The target is the large-subunit ribosomal protein L7Ae from Clostridium, or possibly one domain of it. Its binding site comprised an exposed β-strand edge, the adjoining loops and a helix on either side.

Target sequence: MKDRFISFLGITKKAGKVIEGYNKCEEALKKNSCYLIIVSQETSSNTKEKFERISNNKNIPMIVAYTSKDLSYALGKEGLNIIGIKDKSMANRLLQLWNGS

Starting nanobody (VHH): EVQLVESGGGVVQPGRSLRLSCAASGFAVSTGAMHWVRQAPGKGLEWIGNIFPKGMDLYNPSLKSLVTISRDDSTNTLYLQMNSLRAEDTAIYYCARQTGYVFTGGRDPRLESWGKGTLVTVSS

Predicted structure:
Amino acid sequence: MKDRFISFLGITKKAGKVIEGYNKCEEALKKNSCYLIIVSQETSSNTKEKFERISNNKNIPMIVAYTSKDLSYALGKEGLNIIGIKDKSMANRLLQLWNGS
Amino acid sequence: EVQLVESGGGVVQPGRSLRLSCAASGFAVSTGAMHWVRQAPGKGLEWIGNIFPKGMDLYNPSLKSLVTISRDDSTNTLYLQMNSLRAEDTAIYYCARQTGYVFTGGRDPRLESWGKGTLVTVSS
Repeated sequence: MKDRFISFLGITKKAGKVIEGYNKCEEALKKNSCYLIIVSQETSSNTKEKFERISNNKNIPMIVAYTSKDLSYALGKEGLNIIGIKDKSMANRLLQLWNGS
Repeated sequence: EVQLVESGGGVVQPGRSLRLSCAASGFAVSTGAMHWVRQAPGKGLEWIGNIFPKGMDLYNPSLKSLVTISRDDSTNTLYLQMNSLRAEDTAIYYCARQTGYVFTGGRDPRLESWGKGTLVTVSS
């Protein structure tokens, strides 16, 4: 079975609703323009802890899942470890796919 | 002091609908993920679903077509709408408050504050 979360992440990117990278995701969280953060499994402990603190303070869900390779393949861009979702309905769909899988 | 008080339980006939309420005090329901959980007689806890502060919601896939969670920030109240009730829906229904928003791919809810529950009995 195809991973539906990864497939929908690609759709979210095509809709222009993905934020990519550490600095852009941190800025989006501070501006309250982010509904979901996805952090790769191999992201450093310091970076995971930083985004966890921001996500808890901003009441935004954070998923720690997938390799950087999986995320990069889904989004057609190398070296991605931190991804934000800037659309509420698409973030909710991703959360539903994560919860249901 | 954080308090959660469920109400709206009782005896209902199969096929009917029921709306449960969860009145919160000591915090705003808009500042934490809020959950509904139930426990049928002699069974373990079964997660029903949640609603996040930004309004995103998640449901147990087996219950998704039967339940709706909503929140009224002005009355500080969480709701569970249940439709097409069956005998197996007989349970004590709890609301609970989650802290922390990190998901690591598990079913590891950190529900720190719970209500005392409201009993729903579906007759037959």

Numbering is sequential along each chain, with no antibody scheme applied. In the starting design, CDR3 paired with the target's strand at Met62 and Val64, while CDR2 covered the target's Tyr35, Pro61 and the helix running from Lys88 to Asn99. All structures and effects on binding described here were computed, and none has been tested experimentally. Each trial was compared with the baseline, the best design up to that point.

## Trial 1: Phe52Tyr

Phe52 in CDR2 lay against the target's Pro61 and Leu95. With tyrosine there, the modelled interface improved, and the edit entered the baseline. The ring stayed on Pro61 but left Leu95, and the binder's Lys54 traded a hydrogen bond to target Lys88 for one to the backbone of target Asn32. The new hydroxyl had no evident partner, so the benefit may have come from a small resettling of the loop.

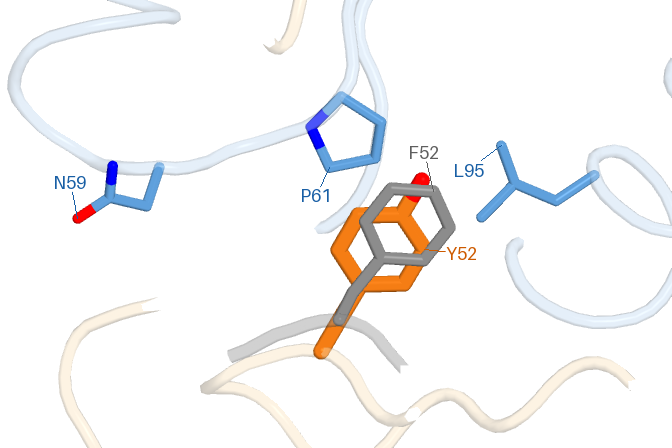
Phe52Tyr beside target Asn59, Pro61 and Leu95, with the old side chain in gray, the new one in orange and target residues in blue. Here and below, any dashes link polar atoms that lie close in one sampled model; some don't hold up in repeat predictions, and the text doesn't count them.

## Trial 2: Arg107Ile

Arg107 in CDR3 hydrogen-bonded to the backbone of target Trp98 and rested on that residue and Asn99. The modelled interface deteriorated sharply, and the edit was dropped. Isoleucine made no lasting contact, and the binder's Phe103 lost its backbone pairing with target Val64. A β-branched residue here may have distorted CDR3 and loosened its hold on the strand.

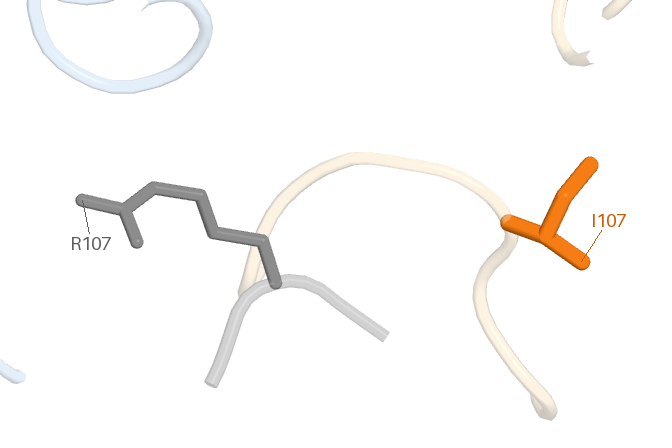
Arg107Ile, with the old binder laid onto the new pose and no target residue near enough to draw.

## Trial 3: Lys54Trp/Thr104Phe/Arg107His

Lys54 bonded to the target's Asn32 backbone and lay along Tyr35 and Ile60, Thr104 grazed target Val64, and Arg107 held target Trp98 and Asn99. Putting rings at all three positions made the modelled interface deteriorate severely, leaving the baseline unchanged. The nanobody could no longer be placed reliably. Crowding is plausible, but no single edit can be blamed.

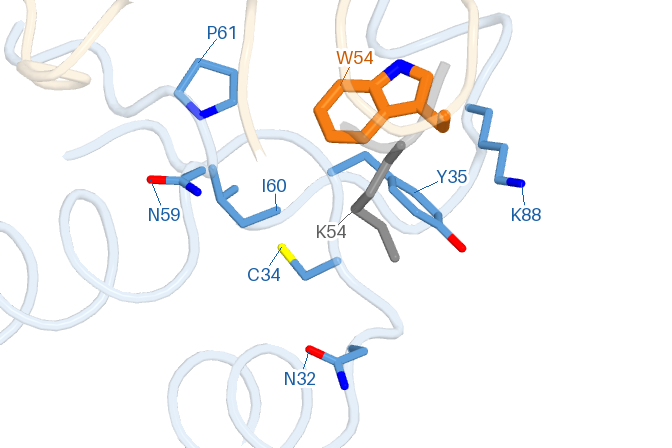
Lys54Trp among target Asn32, Cys34, Tyr35, Ile60 and Lys88.

## Trial 4: Asp57Gly

Asp57 in CDR2 used its backbone to hydrogen-bond to target Asn92. On removal of the side chain the modelled interface deteriorated, so aspartate stayed. Glycine kept the same bond, which suggests that the cost lay in a more flexible loop.

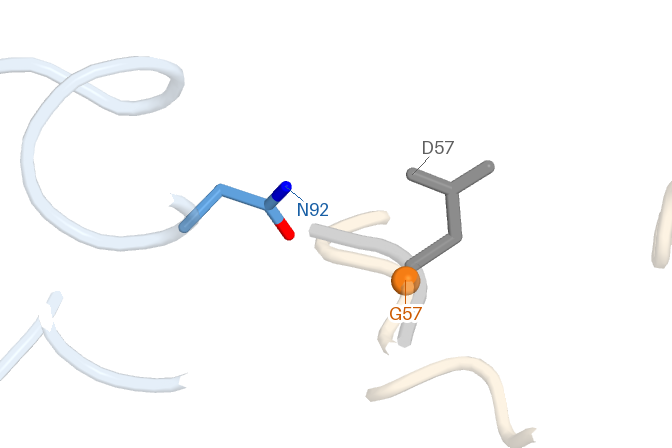
Asp57Gly next to target Asn92.

## Trial 5: Leu58Asn

Leu58 in CDR2 sat on Leu95 and Gln96 of the target's helix. The modelled interface deteriorated with asparagine, which was not kept. It reached the same residues and even added a hydrogen bond to the Gln96 backbone. That bond probably did not repay the cost of stripping water from an amide and setting it against a leucine.

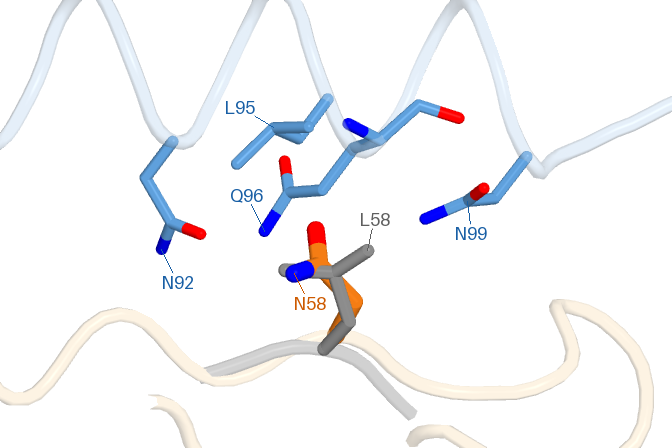
Leu58Asn facing target Asn92, Leu95, Gln96 and Asn99.

## Trial 6: Phe103Tyr/Arg107Ser

In CDR3, Phe103 paired its backbone with target Met62 and Val64 and leaned on Pro61, while Arg107 reached target Trp98 and Asn99. Together the edits improved the modelled interface, and both were carried forward. Tyr103 preserved the old contacts and added target Ile63, whereas Ser107 had no stable partner. The arginine's contacts were therefore dispensable in this setting, although the gain cannot be assigned to either edit.

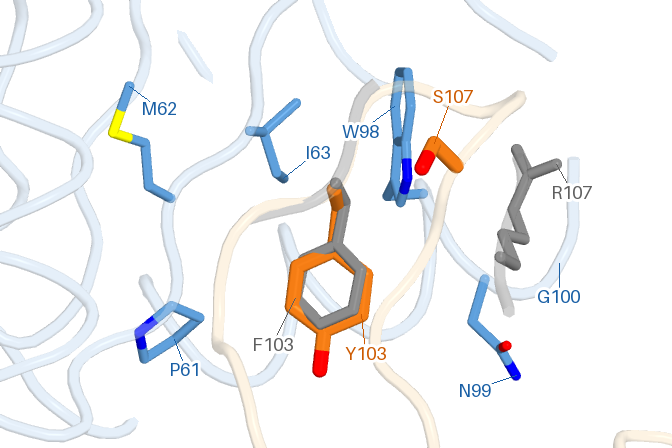
Phe103Tyr/Arg107Ser with target Pro61, Met62, Ile63, Trp98 and Asn99.

## Trial 7: Tyr101Asp/Tyr103Phe

Tyr101 in CDR3 covered target Asn59 and Ile60, its backbone bonding to target Asn56 and Met62. Tyr103 continued the strand pairing and touched target Pro61 and Ile63. The modelled interface deteriorated greatly, and neither edit was retained. No dependable binding geometry emerged. Since earlier baselines had accommodated Phe103, the likelier cause was replacing the ring at 101 with a short, charged group.

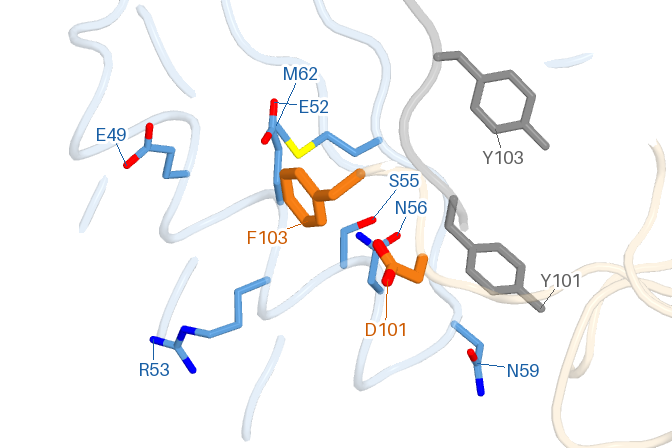
Tyr101Asp/Tyr103Phe laid onto the earlier design's pose, near target Glu52, Ser55, Asn56, Asn59 and Met62.

## Trial 8: Thr31Ser/Lys54Arg/Asp57Ala

Thr31 in CDR1 and Asp57 made backbone hydrogen bonds to target Asn59 and Asn92, respectively, and Lys54 spanned target Asn32, Tyr35 and Ile60. The modelled interface deteriorated, so the baseline stood. The backbone bonds survived, and Arg54 added hydrogen bonds to target Cys34 and Lys88. However, it left Ile60, and the binder's Tyr52 lost a contact it had regained with target Leu95. Lost nonpolar packing may have outweighed the polar gains.

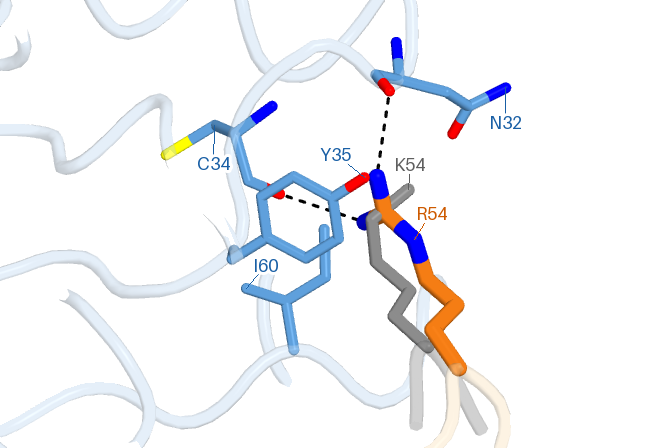
Lys54Arg beside target Asn32, Cys34, Tyr35 and Ile60.

## Trial 9: Met56Thr/Asp57Tyr

Met56 in CDR2 reached between the target's Tyr35 and Pro61 and its helical residues Lys88, Asn92 and Leu95, with Asp57 bonded to Asn92 alongside. A large deterioration of the modelled interface followed, and the pair was discarded. Tyr57 added packing against Asn92, but Thr56 touched only the helix. Threonine was probably too short to fill the pocket as far as Tyr35 and Pro61, though its effect was not isolated.

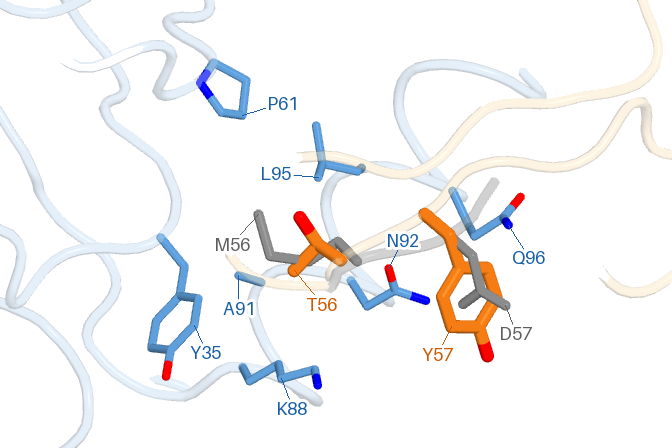
Met56Thr/Asp57Tyr with target Tyr35, Pro61, Lys88, Ala91, Asn92 and Leu95.

## Trial 10: Asp57Thr/Tyr103Phe/Thr104Ile

Asp57 bonded to target Asn92, Tyr103 ran along the target's strand, and Thr104 rested on target Val64. With all three replaced, the modelled interface deteriorated steeply, and the baseline was retained. The predicted placement was too uncertain for contacts to explain the loss or identify the edit responsible.

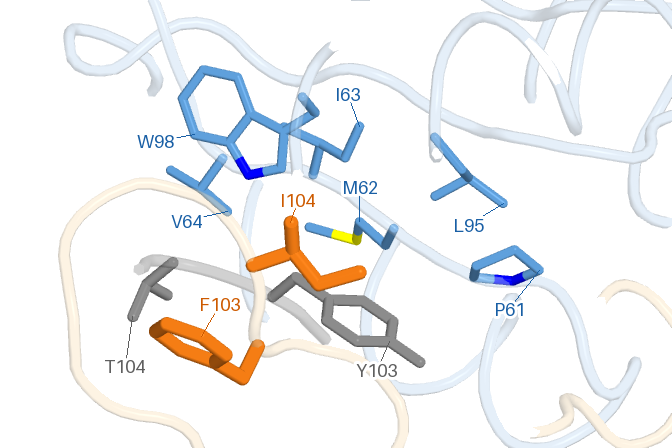
Tyr103Phe/Thr104Ile near target Pro61 to Val64, Leu95 and Trp98.

## Trial 11: Tyr59Gln

The backbone of Tyr59 in CDR2 hydrogen-bonded to target Gln96. Glutamine made the modelled interface deteriorate, and the baseline kept tyrosine. Gln59 only brushed Gln96, so in this background the ring may have helped position the backbone for bonding.

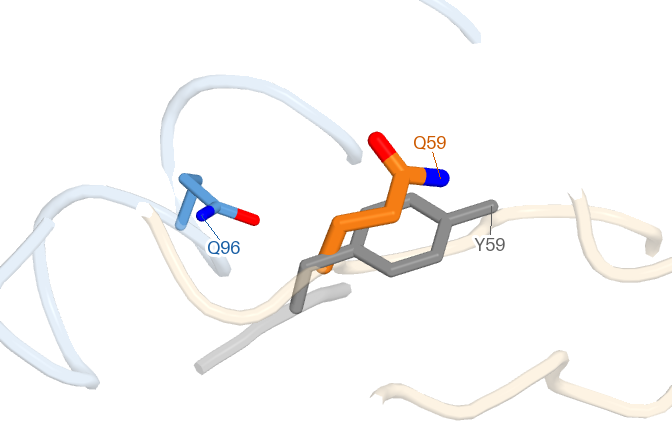
Tyr59Gln opposite target Gln96.

## Trial 12: Gly32Tyr/Tyr59Gln/Ser107Phe

Neither Gly32 in CDR1 nor Ser107 had a persistent target contact, while Tyr59 bonded to target Gln96. The modelled interface improved, and all three edits joined the baseline. Phe107 settled against target Asn99, Tyr32 skimmed target Asn59, and Gln59 lightly touched target Gln96 and Asn99. The binder's Lys54 and Met56 also picked up target Cys34 and Ala91, respectively. Because Tyr59Gln alone had been unfavorable, one or both new rings probably supplied the gain.

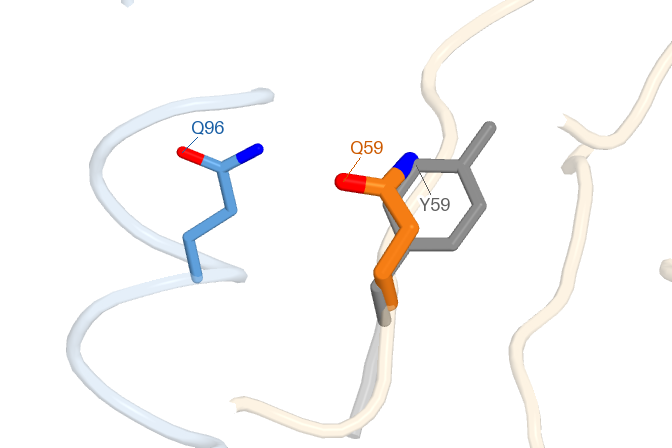
Tyr59Gln, one of this trial's edits, with target Gln96.

## Trial 13: Pro53Gly

Pro53 in CDR2 made only glancing contact with target Asn59. The modelled interface deteriorated drastically with glycine, and proline remained. The variant had no well-defined position on the target. Proline restricts the backbone where glycine frees it, so its value was probably in shaping the loop that presented Lys54 and Met56.

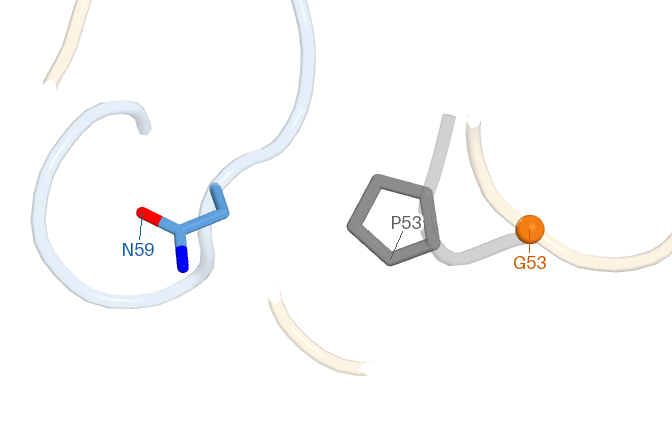
Pro53Gly laid onto the earlier design's pose, beside target Asn59.

## Trial 14: Asp57Lys

This edit reversed the charge of Asp57, whose backbone still bonded to target Asn92. The modelled interface was essentially unchanged, and the edit was not adopted. Lysine preserved the bond. Taken with the glycine result, this suggests that backbone conformation mattered more here than charge.

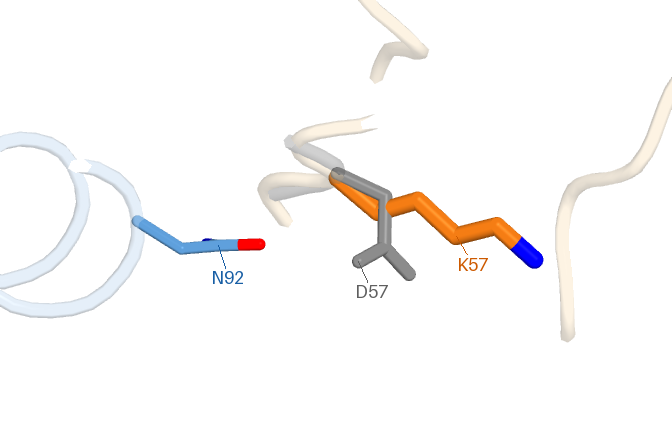
Asp57Lys alongside target Asn92.

## Trial 15: Gln59Tyr

Gln59, in faint contact with target Gln96 and Asn99, was returned to tyrosine. The modelled interface held about level, so glutamine stayed. Tyr59 made backbone hydrogen bonds to both target residues, and the contacts do not explain why its earlier advantage had disappeared.

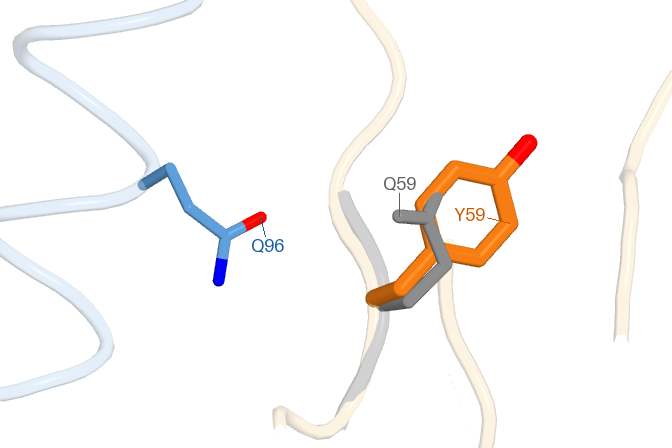
Gln59Tyr near target Gln96.

## Trial 16: Tyr101Leu

Tyr101 lay over target Asn59 and Ile60, with backbone bonds to target Asn56 and Met62. Leucine caused the modelled interface to deteriorate heavily and was rejected. All those contacts persisted, so they do not account for the loss. A broad, flat ring may fit this surface more closely than a branched aliphatic chain.

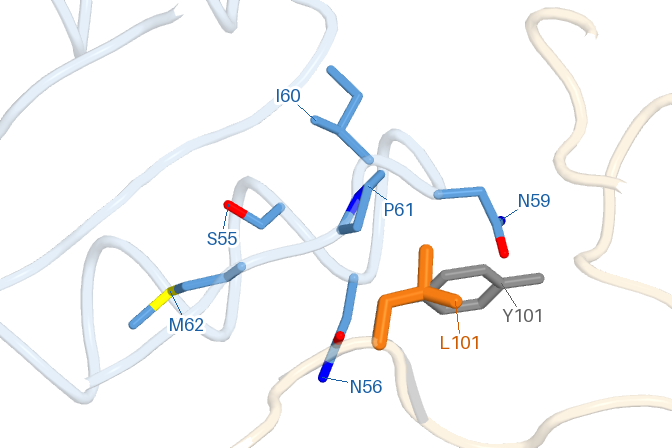
Tyr101Leu with target Ser55, Asn56 and Asn59 to Met62.

## Trial 17: Met56Val

Met56 occupied the pocket formed by target Tyr35, Pro61, Lys88, Ala91, Asn92 and Leu95. The modelled interface deteriorated sharply, and methionine was kept. Valine lost touch with Tyr35, Pro61 and Leu95. Like threonine, it is short and β-branched, which suggests that the pocket needed reach as well as hydrophobicity.

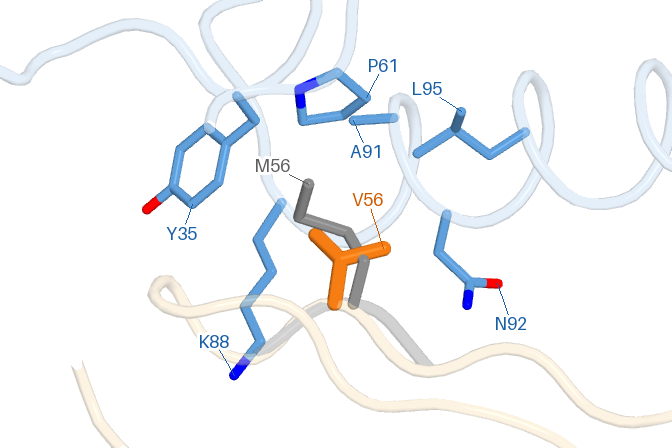
Met56Val among target Tyr35, Pro61, Lys88, Ala91, Asn92 and Leu95.

## The best design and what the target wants

The best design was the baseline set in trial 12, which differed from the start by Gly32Tyr/Phe52Tyr/Tyr59Gln/Phe103Tyr/Arg107Phe. Its modelled interface was greatly improved over the starting one and was predicted with confidence.

Final sequence: EVQLVESGGGVVQPGRSLRLSCAASGFAVSTYAMHWVRQAPGKGLEWIGNIYPKGMDLQNPSLKSLVTISRDDSTNTLYLQMNSLRAEDTAIYYCARQTGYVYTGGFDPRLESWGKGTLVTVSS

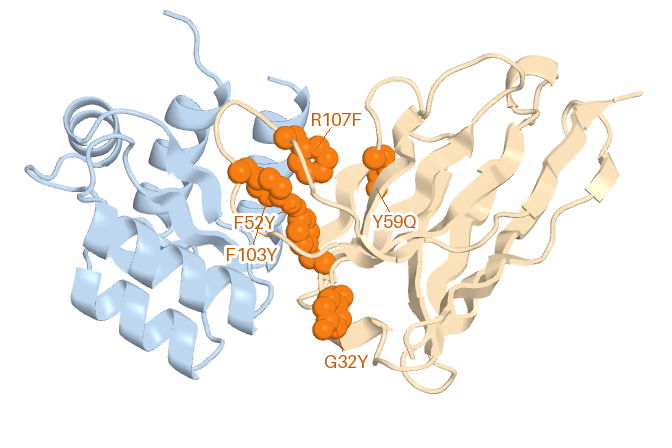
The whole final complex, with the target in pale blue, the binder in pale orange and side chains that differ from the start as orange spheres.

The predictions favor a binder that holds both the strand edge and the neighboring pocket. In CDR3, this means backbone pairing from positions 101 and 103 to target Met62 and Val64, with tyrosine at 101 covering target Asn59 and Ile60. In CDR2, it means a long, flexible, nonpolar methionine at 56, leucine at 58 against target Leu95, tyrosine at 52 on target Pro61, and proline at 53, probably to hold the loop's shape. Lysine at 54 accompanied every baseline. Tyrosines at 32 and 103 and phenylalanine at 107 also appear suitable, though each arrived with other edits.

There is more latitude at binder position 57, which accepted either charge, and at 59, where the preference depended on the background. The predictions disfavor glycine at 53 or 57, short branched residues at 56, asparagine at 58, loss of the ring at 101 and isoleucine at 107. Added hydrogen bonds were a poor guide to predicted binding, which seemed to depend more on close packing and well-supported loops.